Biochemist: The target is a YdhG-like domain-containing protein from Tissierella: MQESVKLKTIDEYIGTCSEEIQPKLRKLRQIILDASPELTEKISWNMPTFYFKGNVIHFAAHKRHIGLYCGAETVKVFSNILHSYKTSNGTIQISNDRELDIDLIQNIVRFNIEGNRNK

The starting minibinder is: SRELRRRLRRLRRELRRLFRRFIRGEIDAEEFLDAVYERGYEAGENEEVNSIVQEYLDALVEYIRRRAR

Predicted starting complex, target first:
């Protein structure tokens, strides 16, 4: 667990993670940003956060997986294609060994963007 | 607002319960973190929500540091 240091950017966050996972985290960041030009990125709760009229998605690196925090409604809506992932009520766990599924991630992001737009 | 105060009280109650479970060894640190982030997401973006979430993230770090000594 890293010391609580005031991180300002997602690049700074990624730099504190193990060197082994850093390329995957940079790829994940770009996959999320590529889902929509409307997104902005920031650090909230000491982790990468993507924002459009509210939080859209966060991610964090854990010892053996990346946690995607996208909300319980979204996990439920996508549940039929998440059966091979470990999930909780609002979290999807992506094993460090698993390749990032670009289409899945971008569909989740776009779903949450539209949810925030319709608020 | 009344709805916001209800969400904040529920968030505090849920996070306190989760932290107690973590201390008792019923869940590990990663499970606790995931649950905290999940509850914060569901409570919505708001400065008070962020403050409550940060309080428990700090509590986790302090607890681990004390036990690592």
């Amino acid at each position: 667990m890293q010391e609580s240091v005031k991180l300002k950017t997602i690049d700074e966050y990624i730099g504190t993670c193990s060197e082994e996972i850093q390329p995957k985290l940079r790829k994940l960041r770009q996959i999320i940003l590529d889902a929509s030009p409307e997104l902005t990125e920031k650090i909230s709760w000491n982790m990468p956060t993507f924002y459009f009229k509210g939080n859209v998605i966060h991610f964090a690196a854990h010892k053996r997986h990346i946690g995607l925090y996208c909300g319980a409604e979204t996990v439920k809506v996508f549940s039929n294609i998440l059966h091979s992932y470990k999930t909780s009520n609002g979290t999807i766990q992506i094993s460090n060994d698993r390749e990032l599924d670009i289409d899945l991630i971008q569909n989740i992001v776009r779903f949450n963007i539209e949810g925030n737009r319709n608020k | 607002s009344r709805e916001l105060r209800r969400r904040l009280r529920r968030l505090r109650r849920e996070l306190r319960r989760l932290f107690r479970r973590f201390i008792r060894g019923e869940i590990d640190a990663e499970e606790f973190l995931d649950a905290v982030y999940e509850r914060g997401y569901e409570a919505g973006e708001n400065e008070e929500v962020n403050s409550i979430v940060q309080e428990y993230l700090d509590a986790l770090v302090e607890y681990i540091r004390r036990r690592a000594r």

Structural biologist: All the structures and outcomes here are computed, and none is measured.

Biochemist: Round one is E38R. What does the binder's Glu38 touch?

Structural biologist: From helix 2, it hydrogen-bonds to the backbone of target Asn89 and Gly90. The mutation is computed to be unfavorable. No reliable pose emerges; perhaps this loop prefers a hydrogen-bond acceptor to arginine's donors.

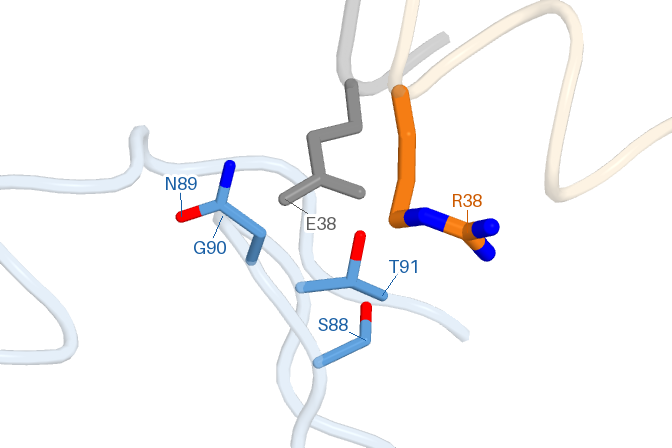
E38R near target Ser88, Asn89, Gly90 and Thr91, with the old side chain gray, the new orange and target residues blue. These views use one predicted model apiece and draw its polar contacts as dashes; the text follows the consensus of the predictions, so the two can differ.

Biochemist: What about N50Q, in helix 3?

Structural biologist: Binder Asn50 hydrogen-bonds to target Trp45. The change is computed to be roughly neutral. Glutamine rests against Trp45 without that bond, suggesting it is dispensable.

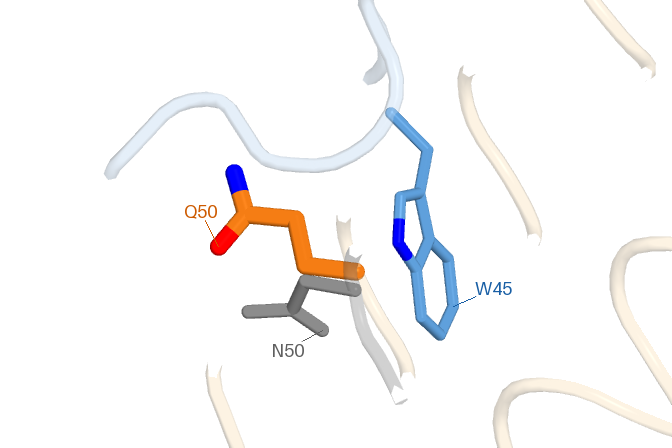
N50Q beside target Trp45.

Biochemist: And E38N+N50K?

Structural biologist: These replace the residues bonded to the target's Asn89 loop and Trp45. Together they are computed to be unfavorable. The pose is uncertain, and neither mutation can be singled out.

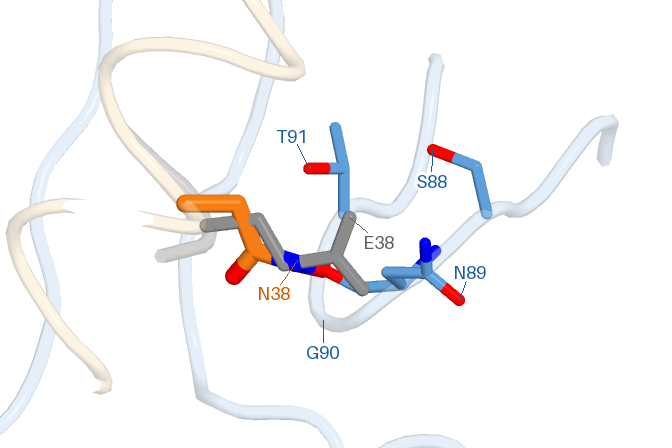
E38N near target Ser88, Asn89, Gly90 and Thr91.

Biochemist: Next is E45F, in the binder's loop.

Structural biologist: Glu45 forms a salt bridge with target Lys42 and lies against Tyr51. Phenylalanine is computed to be unfavorable. With no dependable pose, I can only infer that a bulky, uncharged ring suits this polar spot poorly.

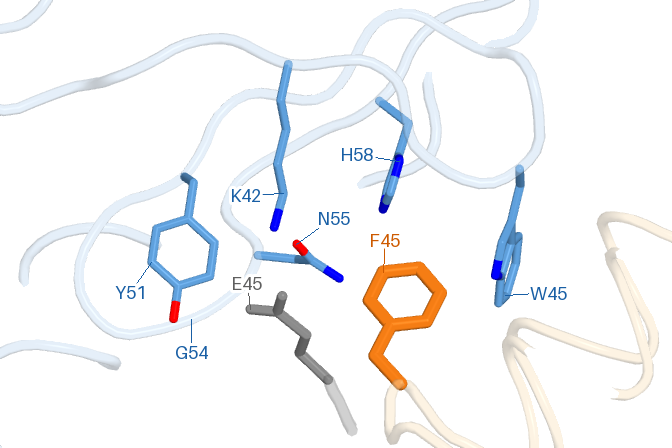
E45F with target Lys42, Tyr51, Gly54 and Asn55.

Biochemist: How does Y37N+Q54E fare?

Structural biologist: Binder Tyr37 lies against target Trp45, Met47 and Tyr69, while binder Gln54 only grazes Trp45. The pair is computed to be unfavorable, leaving no trustworthy pose. Losing aromatic packing could matter, but the mutations are not separated.

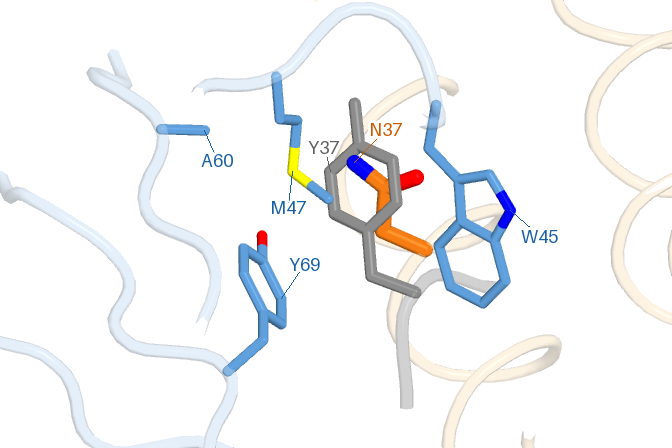
Y37N among target Trp45, Met47, Ala60 and Tyr69.

Biochemist: What does E45D do?

Structural biologist: It shortens the acid that meets target Lys42 and Tyr51. This is computed to be strongly favorable and becomes the incumbent. Asp45 gives up the salt bridge and hydrogen-bonds to Tyr51; the shorter reach probably places its carboxylate better.

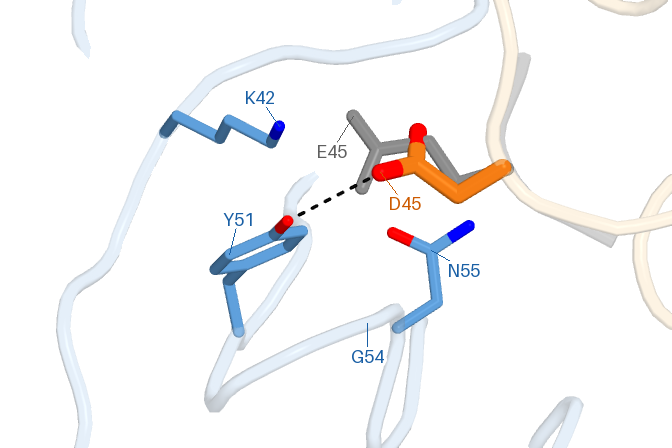
E45D with target Lys42, Tyr51, Gly54 and Asn55.

Biochemist: Then E42Q, in helix 2?

Structural biologist: Binder Glu42 hydrogen-bonds to the backbone of target Ala72. The amide is computed to be strongly unfavorable. Gln42 merely brushes Ala72 and Asn89, plausibly because it accepts a backbone hydrogen bond less well than a carboxylate.

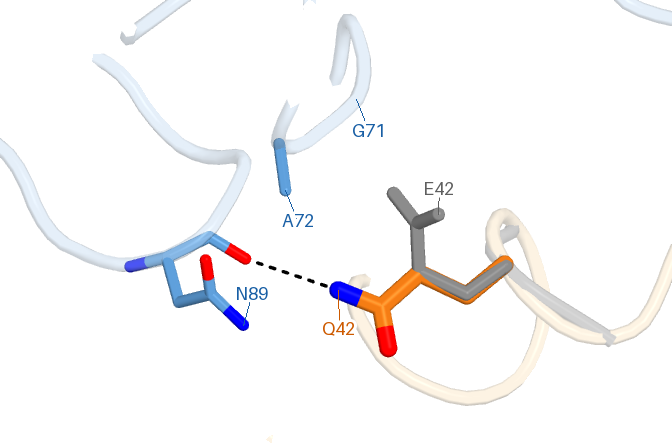
E42Q near target Gly71, Ala72 and Asn89.

Biochemist: And Y37W?

Structural biologist: Tyr37 still sits against target Trp45, Met47 and Tyr69. Tryptophan is computed to be highly favorable and joins Asp45 in the incumbent. It keeps those partners, reaches Ala60 and hydrogen-bonds to Trp45's backbone, so the larger ring seems to fill the site better. Binder Gln54 also gains a bond to target Asn46, and binder Arg65 a salt bridge to target Glu3.

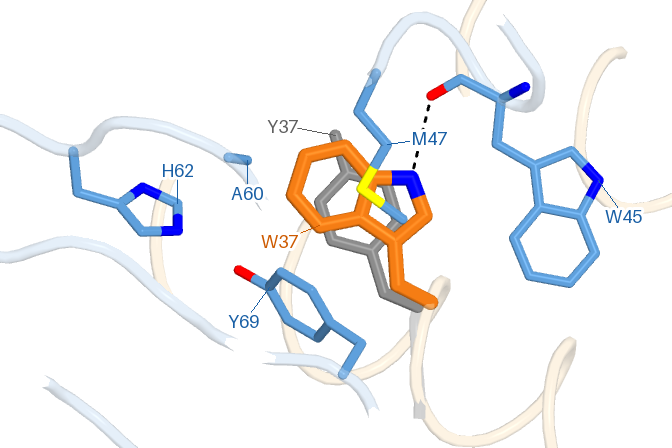
Y37W among target Trp45, Met47, Ala60, His62 and Tyr69.

Biochemist: What happens with N50D?

Structural biologist: Asn50 bonds to and rests on target Trp45. The computed effect is about neutral, so the incumbent stays. Aspartate keeps the bond, apparently serving much as asparagine does, though the binder's Arg65 salt bridge disappears.

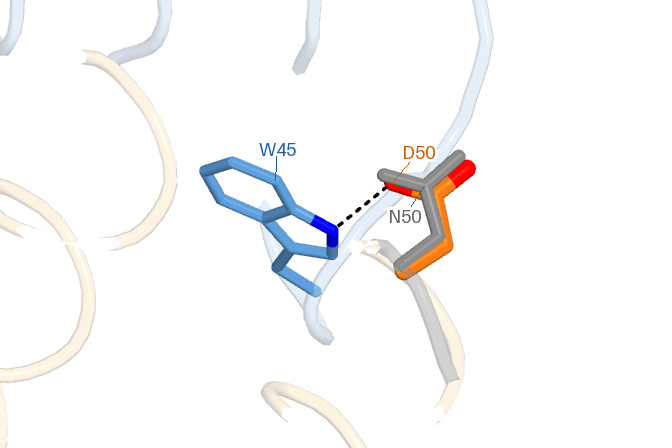
N50D beside target Trp45.

Biochemist: Now E38D+D45E.

Structural biologist: In the incumbent, Glu38 hydrogen-bonds to target Ser88 and Thr91, and Asp45 to target Tyr51. Exchanging the acids is computed to be very unfavorable. Asp38 bonds to Asn89 and Gly90 instead, and Glu45 to Asn55. Length seems to matter beyond charge, though this round cannot apportion the loss.

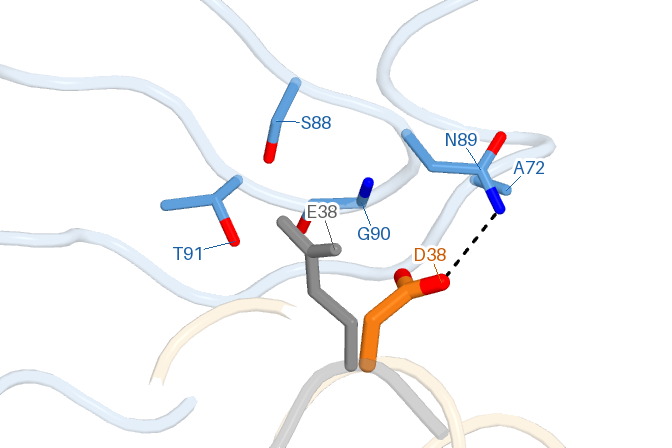
E38D near target Ser88, Asn89, Gly90 and Thr91.

Biochemist: And D45H?

Structural biologist: Asp45 bonds to target Tyr51 and touches Gly54. Histidine is computed to be markedly unfavorable. It bonds to Asn55 and leaves Tyr51, again suggesting that a short acid fits best here.

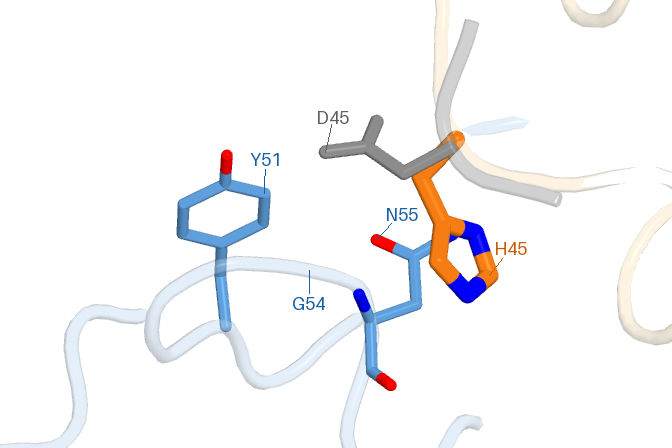
D45H with target Tyr51, Gly54 and Asn55.

Biochemist: What about E38R+Y41V?

Structural biologist: Glu38 holds target Ser88 and Thr91. Binder Tyr41 lies against target Asn55, His58 and Tyr69 through Gly71, bonding to Asn112 and nearby backbone. The combination is computed to be unfavorable. Arg38 just touches Thr91, and Val41 touches Tyr69, Gly71 and Gly90. Both positions lose their hydrogen bonds, so either could contribute.

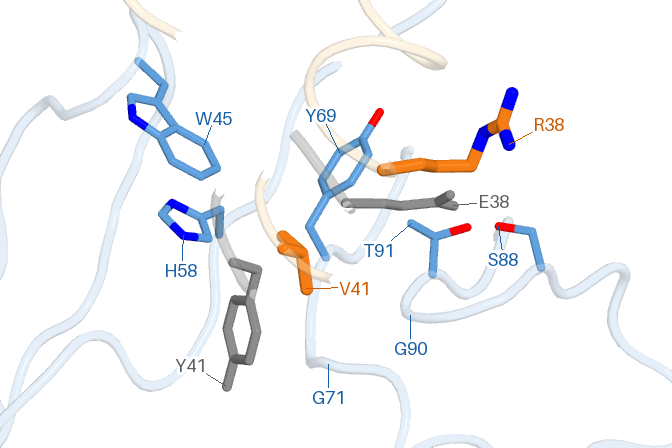
Y41V and E38R with target His58, Tyr69, Gly71, Ser88 and Thr91.

Biochemist: How about E38T?

Structural biologist: Glu38 bridges the hydroxyls of target Ser88 and Thr91. Threonine is computed to be unfavorable. It bonds only to Thr91, probably being too short to span both.

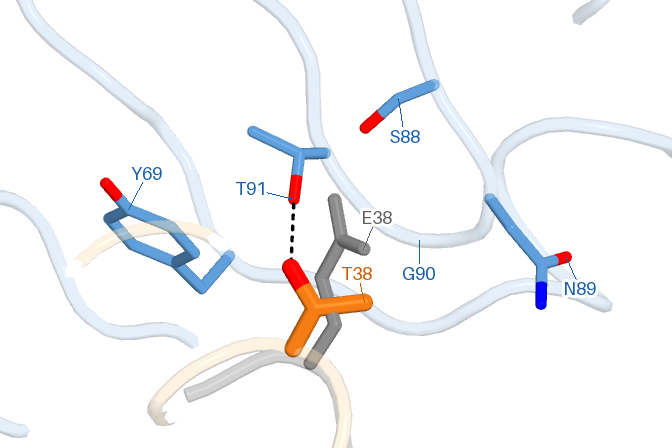
E38T near target Ser88, Asn89, Gly90 and Thr91.

Biochemist: Next, E30R.

Structural biologist: Binder Glu30, in helix 2, rests on target His62. Reversing its charge is computed to be strongly unfavorable. No convincing pose results; repulsion from target Lys63 is one possibility.

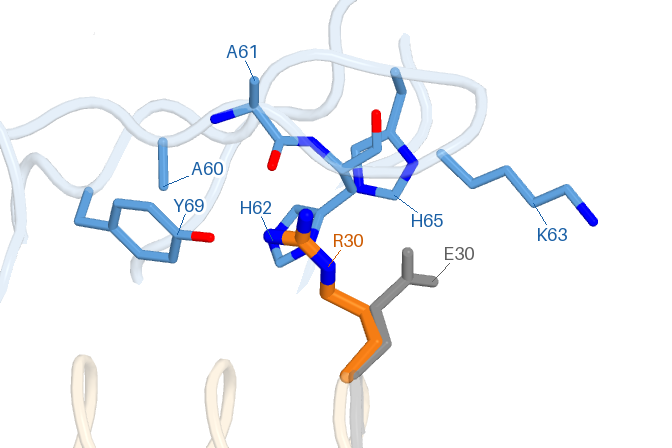
E30R, laid onto the earlier design's pose, near target His62, Lys63 and His65.

Biochemist: And A35G+Y41W?

Structural biologist: Binder Ala35 has no steady target contact, while Tyr41 packs and hydrogen-bonds around target Asn55, His58 and Cys70. The pair is computed to be favorable and enters the incumbent. Gly35 makes no steady contact either. Trp41 loses tyrosine's hydrogen bonds but covers Asn55, Val56, His58 and Tyr69 through Gly71. Broader packing may compensate, although neither mutation is tested alone.

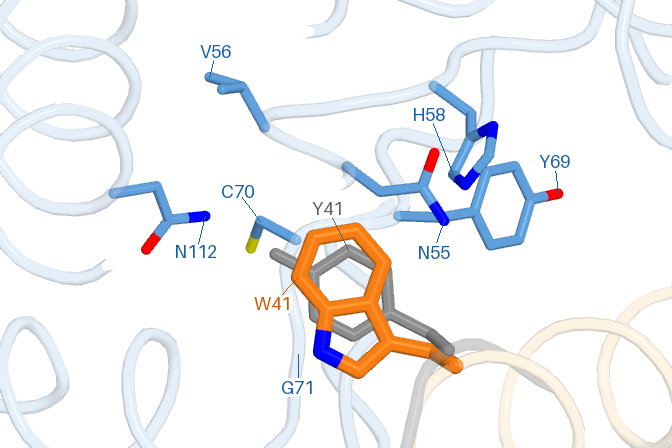
Y41W among target Asn55, Val56, His58, Tyr69, Cys70 and Gly71.

Biochemist: What does D34Y do?

Structural biologist: Binder Asp34 hydrogen-bonds to target His62 and Tyr69. Here the computed effect is very unfavorable. Tyr34 bonds to His62 and His65 and reaches Thr91 and Gln93, but leaves Tyr69. The new contacts apparently cannot replace a compact acid.

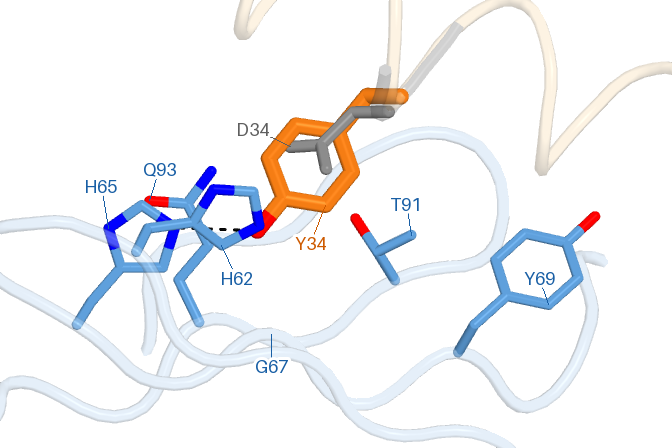
D34Y with target His62, His65, Tyr69, Thr91 and Gln93.

Biochemist: Then V53Y, in helix 3?

Structural biologist: Binder Val53 nestles against target Trp45. Tyrosine is computed to be highly unfavorable. The pose becomes unreliable, perhaps because the ring lacks room.

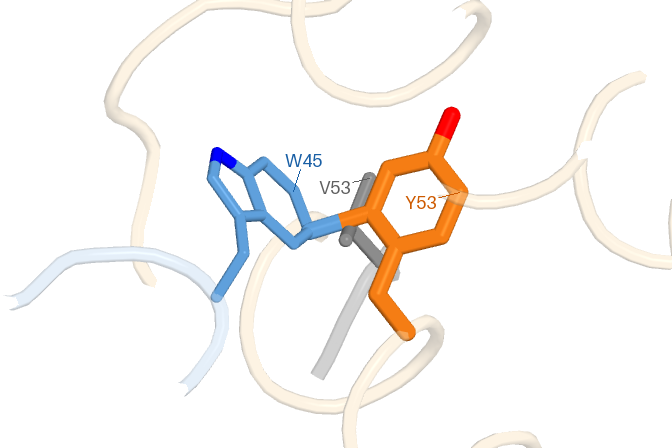
V53Y beside target Trp45.

Biochemist: And N50L?

Structural biologist: Asn50 hydrogen-bonds to target Trp45. Leucine is computed to be strongly unfavorable. It touches Trp45 without bonding, but so does glutamine at no evident cost, so the contacts do not explain this. The position may simply prefer polarity.

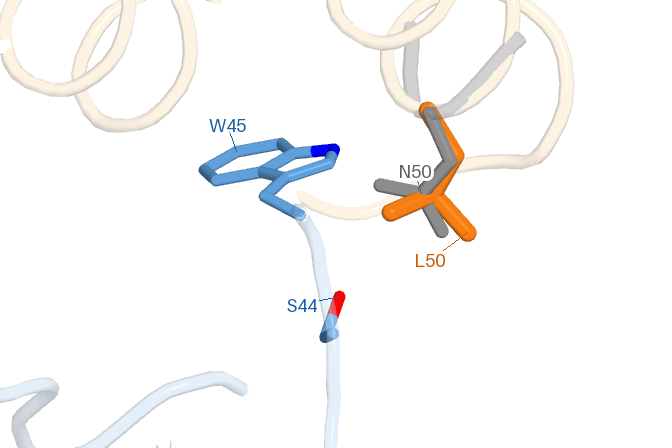
N50L near target Ser44 and Trp45.

Biochemist: Which design comes out best?

Structural biologist: The one carrying A35G+Y37W+Y41W+E45D, computed to be far more favorable than the start, with a confidently predicted interface: SRELRRRLRRLRRELRRLFRRFIRGEIDAEEFLDGVWERGWEAGDNEEVNSIVQEYLDALVEYIRRRAR

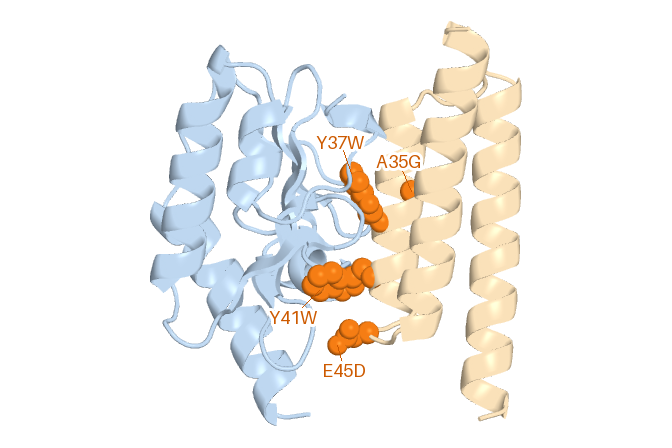
The final complex, with the target pale blue, the binder pale orange and side chains differing from the start as orange spheres.

Biochemist: So what does this target want from a binder?

Structural biologist: The predictions favor large aromatics on helix 2: Trp37 against target Trp45, Met47, Ala60 and Tyr69, and Trp41 against target His58 and Tyr69 through Gly71, though Trp41's advantage appears only alongside Gly35.

Around them, they favor acids of the right length: Glu30 by target His62 and Lys63, Asp34 to target His62 and Tyr69, Glu38 to target Ser88 and Thr91, Glu42 to the backbone of target Ala72, and Asp45 to target Tyr51. On helix 3, Val53 and Leu57 flank target Trp45, Gln54 bonds to target Asn46, and position 50 accepts asparagine, glutamine or aspartate.

On the binder, they argue against arginine at 30 or 38, threonine at 38, glutamine at 42, rings at 34, 45 or 53, and leucine at 50.